The site on this tail assembly chaperone, from an unclassified Zierdtviridae phage, posed two chemical problems at once. An exposed β-strand edge offered backbone groups in need of hydrogen-bond partners, while the adjoining sheet and helix presented a largely nonpolar surface with charged residues at its rim.

Target sequence, possibly one domain of the protein: MSAEVDEALRNALNVEVKQRYGEEVFVKNTLVLVLVERPREDGDKPDAPRFQMMLKTLQPIQPGTAARMLSEAAVQFQRQKIEIESQENQ

Starting minibinder, 64 residues: SNEYIVEVRRTGDGRVEIYISVSNTDNEDDLEVILRVVEDLLEETTDPDIREILEGIIELLEVM

Backbone model:
């Protein structure tokens, strides 16, 4: 992402966080993970890029903090997966 | 065979960036391919901070 896009994203996230949690708070750390898939089209070469991943932080961050954010996200997604499966078994 | 390009950066202002691009895949699941690439990267990376981040990425991909 360009520096302009990063800045716009930081600003938008601060607006949302303040609306949700109060004007006195701010976003301290943001980690962005994007998974990209190129749609297959007729005539595409076999070596055309198919999958891409982008991971970046929007603020300066200690690497250990970034690693903990990823691990916590994994925990939260696992909890959500279990909850969905429990609802389906009802 | 799979071909991939990886960029790992620590910026001068202390941000972290990782970009992976994978090509030349036939009939493979996207998450499995990316997971394999991240695992390969983990074996080659000696920076302990980047290794911790890669381990976190693996944990996240495995629940997806």

All structures were computed, and effects on binding were judged by a model's score for the interface rather than measured.

In the starting complex, the binder's second strand (G14 to S23) paired with the target strand running from R50 to T57. The binder's first helix covered target F51 and M53, and its second lay along the target helix spanning P63 to Q78. Each step made one or two replacements in the template, the best binder up to that point, and was compared with it.

## Step 1: E52A

E52A, in the binder's second helix, left the ranking about the same. The glutamate had only grazed target G64 and A67, and alanine kept a marginal contact with A67. The carboxylate therefore appeared to contribute little, and the template was retained.

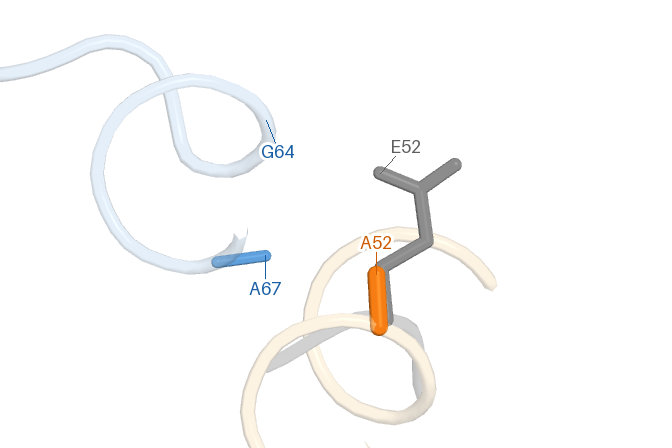
Binder replacement E52A beside target G64 and A67, with the old side chain in gray, the new one in orange and target residues in blue. Dashes in these pictures mark polar contacts in a single prediction; the description keeps to bonds found in a majority of the models.

## Step 2: S21W

The S21W variant, altered in the pairing strand, scored far below the template and was discarded. Serine had hydrogen-bonded to target Q52. Tryptophan also did so and packed against it, while binder T25 gained contact with target P46. These added contacts did not explain the large drop.

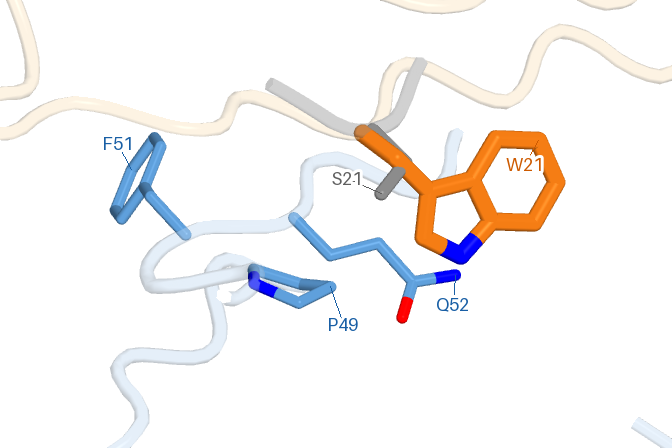
S21W with target P49, F51 and Q52.

## Step 3: Y19I

Y19I, on the same strand, was predicted to weaken binding greatly. Both side chains rested on target M54. Elsewhere, binder R15 lost its packing against target T57, and binder N24 gained a backbone hydrogen bond to target R40. A broad aromatic ring may have covered the methionine better than a compact branched side chain, although the contacts alone did not establish this. Tyrosine was kept.

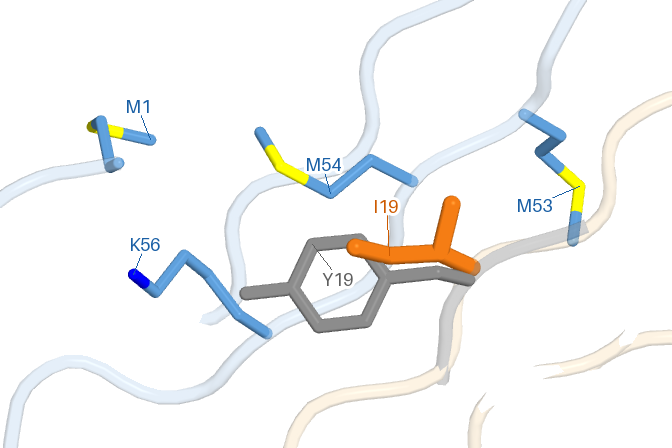
Y19I with target M1, M53, M54 and K56.

## Step 4: D49L

With D49L in the second helix, the design scored about level with the template. Aspartate had packed against target P63, whereas leucine only brushed target I61 and P63. Binder I53 exchanged target P63 for L55, and binder E52 gained a hydrogen bond to the backbone of target G64. The contacts seemed to be redistributed without net benefit, and the replacement was not adopted.

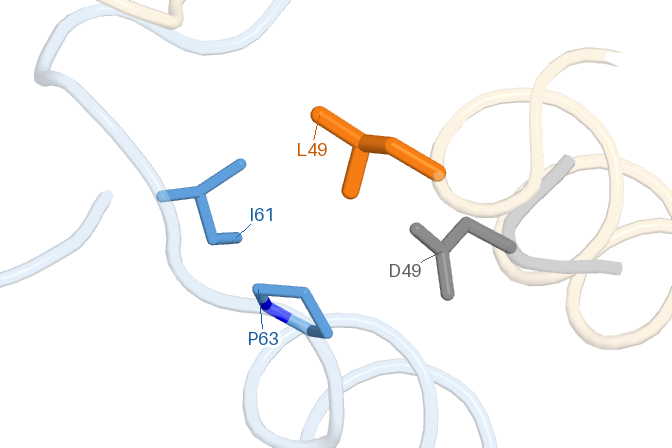
D49L with target I61 and P63.

## Step 5: T25K

T25K, in the loop after the pairing strand, ranked lower. Threonine had rested against target F51, but lysine gave up that contact and merely skirted target R40. Trading a close nonpolar contact for a flexible side chain near another positive charge probably accounted for the loss. The template kept T25.

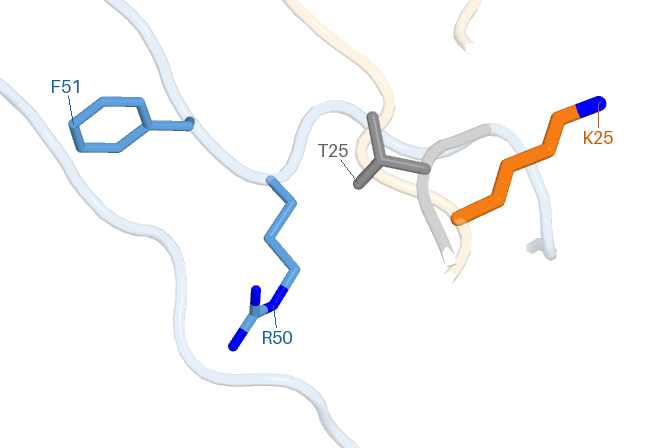
T25K with target R50 and F51.

## Step 6: I18W and E52V

Combining I18W in the pairing strand with E52V in the second helix gave a design far inferior by the score. Binder I18 had shared a backbone hydrogen bond with target L55, and binder E52 had lightly touched target G64 and A67. The variant could not be placed reliably on the target, so its contacts were unknown. A bulky indole may have obstructed strand pairing, but the two replacements were not tested separately, and neither was kept.

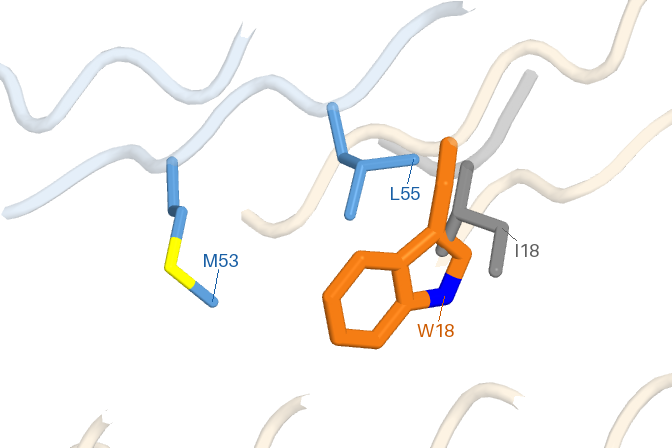
I18W with target M53 and L55.

## Step 7: S23D

At the end of the pairing strand, S23D scored below the template and was dropped. Serine had packed against target D47, whereas aspartate scarcely reached it, plausibly because the two carboxylates repelled each other. A new salt bridge between binder D30 and target R50 was evidently insufficient compensation.

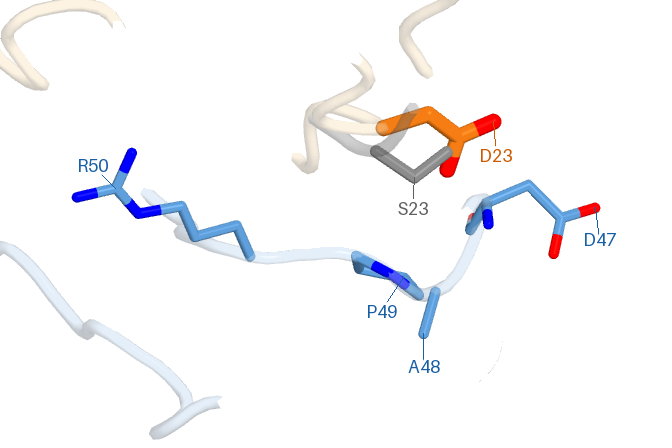
S23D with target D47, A48, P49 and R50.

## Step 8: E59Q

E59Q, in the second helix, was predicted to leave binding essentially unchanged. Glutamate and glutamine each hydrogen-bonded to target S71, which suggested that a neutral polar group served this contact as well as a charged one. The template stayed as it was.

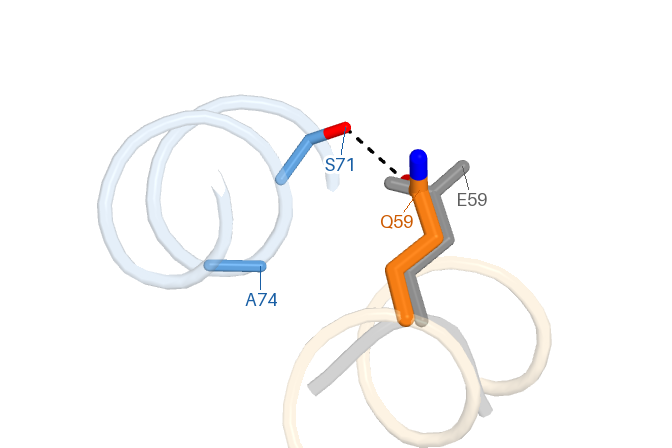
E59Q with target S71 and A74.

## Step 9: D13M and I20D

The loop replacement D13M, together with I20D in the pairing strand, ranked far lower. Binder D13 had made only glancing contact with target P60, while binder I20 had both paired with the backbone of target M53 and packed against that residue. No dependable bound arrangement emerged for the variant. Burying a carboxylate on a nonpolar surface is costly, making I20D the likelier cause, though its effect was not isolated. Both replacements were rejected.

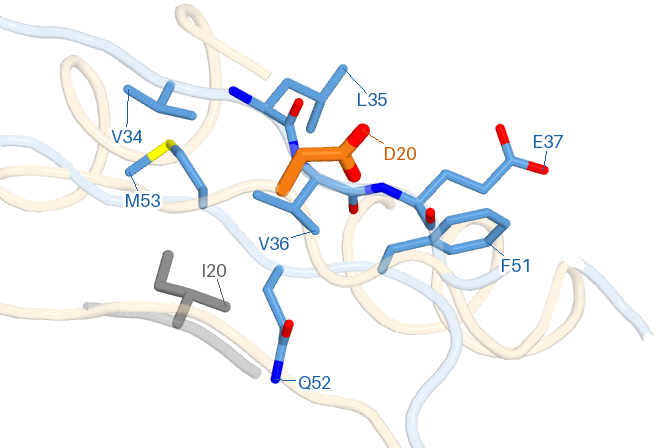
I20D, with the variant superimposed on the template's pose, near target L35, E37, F51 and M53.

## Step 10: E55R

The charge reversal E55R, in the second helix, made no appreciable difference to the score. Neither side chain held a steady contact with the target, consistent with a position outside the interface. Glutamate remained in the template.

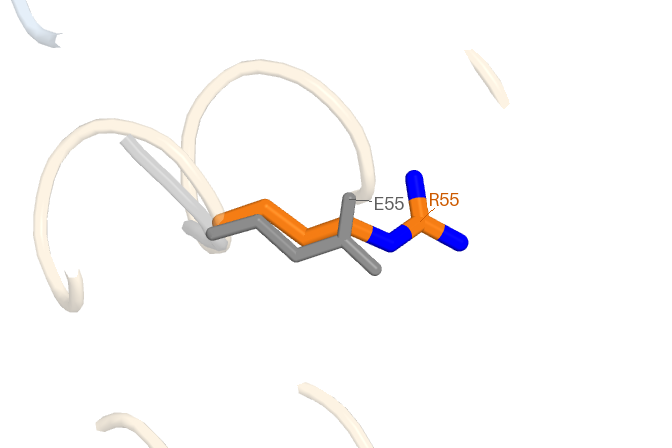
E55R, with no target residue near enough to be shown.

## Step 11: V63I

V63I, near the binder's C-terminus, was inferior by the score and was not carried forward. Valine had packed against target A74 and Q78. Isoleucine kept both and reached target F77, but binder L60 lost contact with target A73. The extra carbon may have disturbed the fit between the two helices, since a surface of alanines favors close approach.

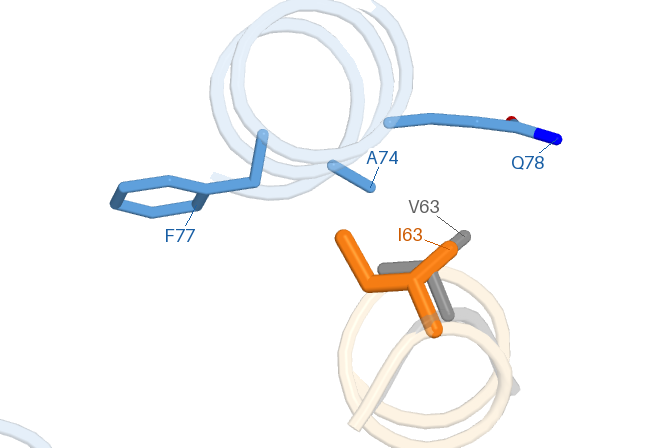
V63I with target A74, F77 and Q78.

## Step 12: E52I

E52I, in the second helix, ranked higher than the template. Where glutamate had only skimmed target G64 and A67, isoleucine packed against target P63 and A67. Because alanine had changed little here, the gain probably came from added nonpolar surface rather than from removal of the charge alone. Valine had been tried only alongside I18W and offered no clean comparison. The E52I design became the template.

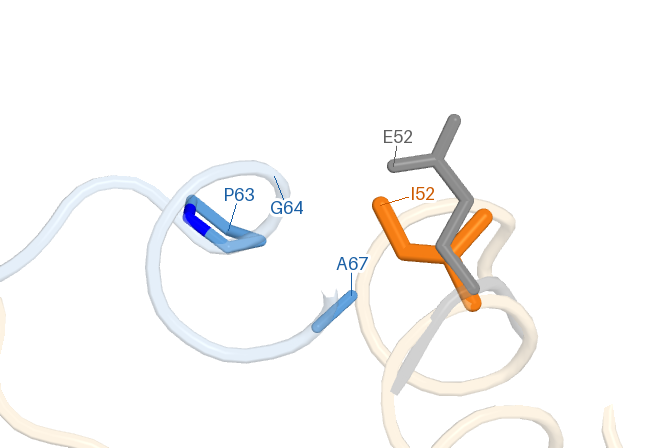
E52I with target P63, G64 and A67.

## Step 13: I57L

Further along that helix, I57L was predicted to strengthen binding. Leucine preserved the contacts of isoleucine with target M53 and L55 and also reached target L33. Among the changes elsewhere, binder L31 came to rest on target L35. The two isomers have the same volume, so the benefit was likely one of shape: leucine branches farther from the backbone and also suits a helix well. I57L joined E52I in the template.

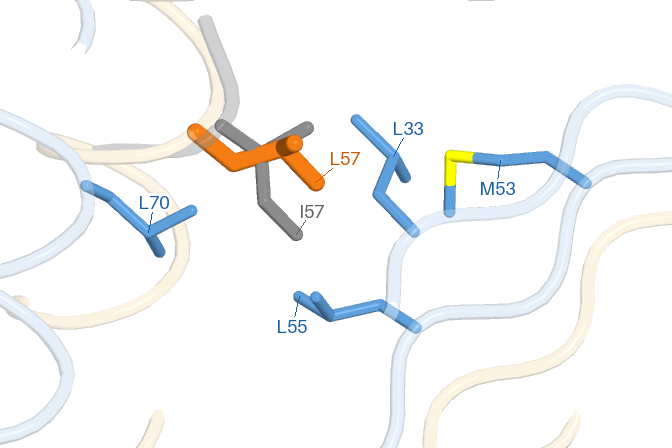
I57L with target L33, M53, L55 and L70.

## Step 14: R15W

R15W, near the start of the pairing strand, scored below the template. Tryptophan lay along target T57, L58, Q59 and P60, as arginine had. Binder E17 gained a salt bridge with target K56 and moved away from the like charge of target D6, but binder V16 lost one of its hydrogen bonds to target T57. The rigid ring may have disturbed this end of the strand enough to outweigh the improved electrostatics. Arginine was retained.

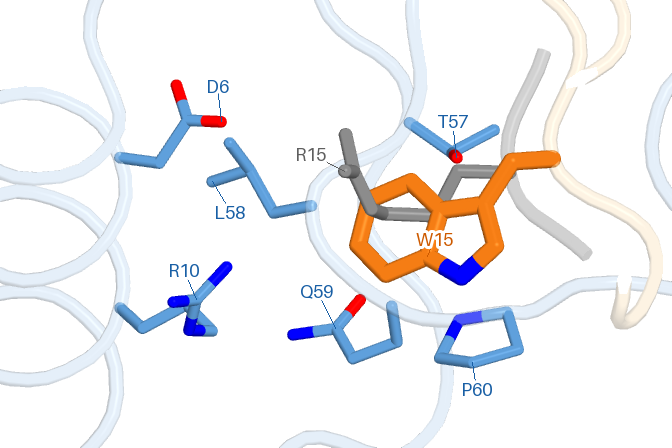
R15W with target D6, R10 and T57 to P60.

## Step 15: I20M

The mid-strand replacement I20M ranked lower and was set aside. Methionine maintained both the backbone hydrogen bond and the packing with target M53, but binder I34 lost its contact with that residue. The β-branched isoleucine, which favors strands, may have organized the surrounding nonpolar cluster better than the longer, more flexible methionine.

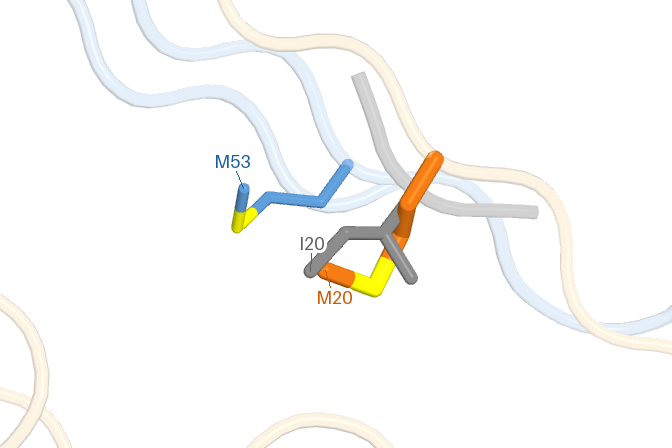
I20M with target M53.

## Step 16: S23Q and D30I

S23Q in the pairing strand and D30I in the first helix together scored above the template. Serine had simply packed against target D47, whereas glutamine hydrogen-bonded to its backbone and packed against both D47 and A48. Binder D30 had sat on target L35 and F51, close to the negative charge of target E37. Isoleucine packed against all three without that charge conflict. Elsewhere, binder I18 gained contact with target M53, and binder L57 lost contact with target L55.

Both replacements made chemical sense beside acidic target residues, one adding a neutral hydrogen-bonding group and the other removing a carboxylate, but their contributions could not be separated. Both entered the template.

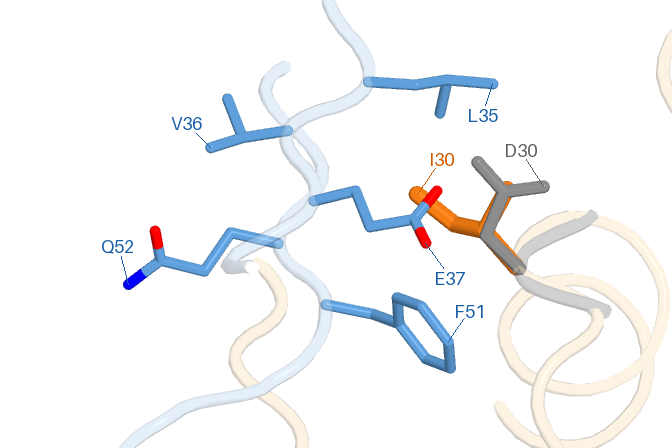
D30I with target L35, V36, E37, F51 and Q52.

## Step 17: Y19T

Y19T, in the pairing strand, was predicted to weaken binding. Tyrosine had packed against target M54, while threonine made only slight contact with target M53 and M54. Several neighbors shifted: binder E17 settled onto target M54, for example, and binder R15 and I18 lost their packing with target T57 and M53, respectively. As with Y19I, a smaller β-branched residue seemed unable to stand in for the ring, and Y19 stayed.

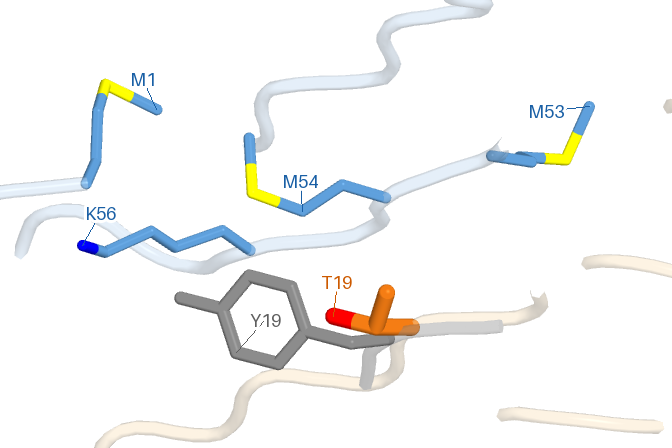
Y19T with target M1, M53, M54 and K56.

## Step 18: V37I

V37I, in the first helix, proved inferior by the score and was not adopted. Neither residue made lasting contact with the target, yet binder I18 lost its packing with target M53, and binder L57 lost target L33 and M53. The effect was presumably indirect, with the larger side chain displacing binder residues that did form the interface.

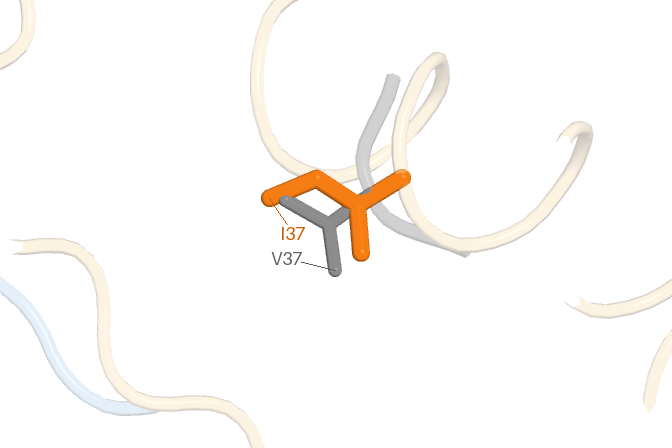
V37I, with no target residue close enough to appear.

## Final design and site preferences

The best design was the template established in step 16. It carried S23Q, D30I, E52I and I57L and ranked far higher than the starting binder, and its interface was predicted with confidence.

Final sequence: SNEYIVEVRRTGDGRVEIYISVQNTDNEDILEVILRVVEDLLEETTDPDIRIILEGLIELLEVM

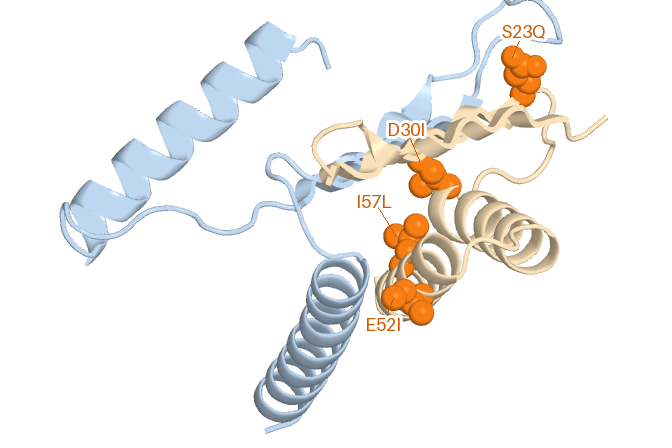
The final complex, with the target in pale blue, the binder in pale orange and the side chains that differ from the start as orange spheres.

The predictions favored a binder that extended the target's sheet through backbone hydrogen bonds from G14, V16, I18, I20 and V22. Along this binder strand, they preferred arginine to tryptophan at position 15, tyrosine at 19 over target M54, isoleucine at 20 against target M53, and the small serine at 21 beside target Q52.

On the binder's helices, the predictions favored aliphatic side chains matched in shape to the surface: isoleucine at 52 against target P63 and A67, leucine at 57 against target L33 and M53, and valine at 63 against target A74 and Q78. Binder V33, I34, I53 and L60 supplied further nonpolar contacts but were never varied. Near target D47 and E37, binder Q23 and I30 were favored as a pair, with binder T25 preserved against target F51. Binder positions 49, 55 and 59 each tolerated the one alternative tried.

The predictions argued against tryptophan at the strand positions tested, an acidic residue beside target D47, lysine at binder position 25 and, less certainly, a buried charge at position 20. They also disfavored even one added carbon at binder positions 37 and 63. Additional nonpolar bulk appeared to help only where the target had room for it and the strand pairing remained intact.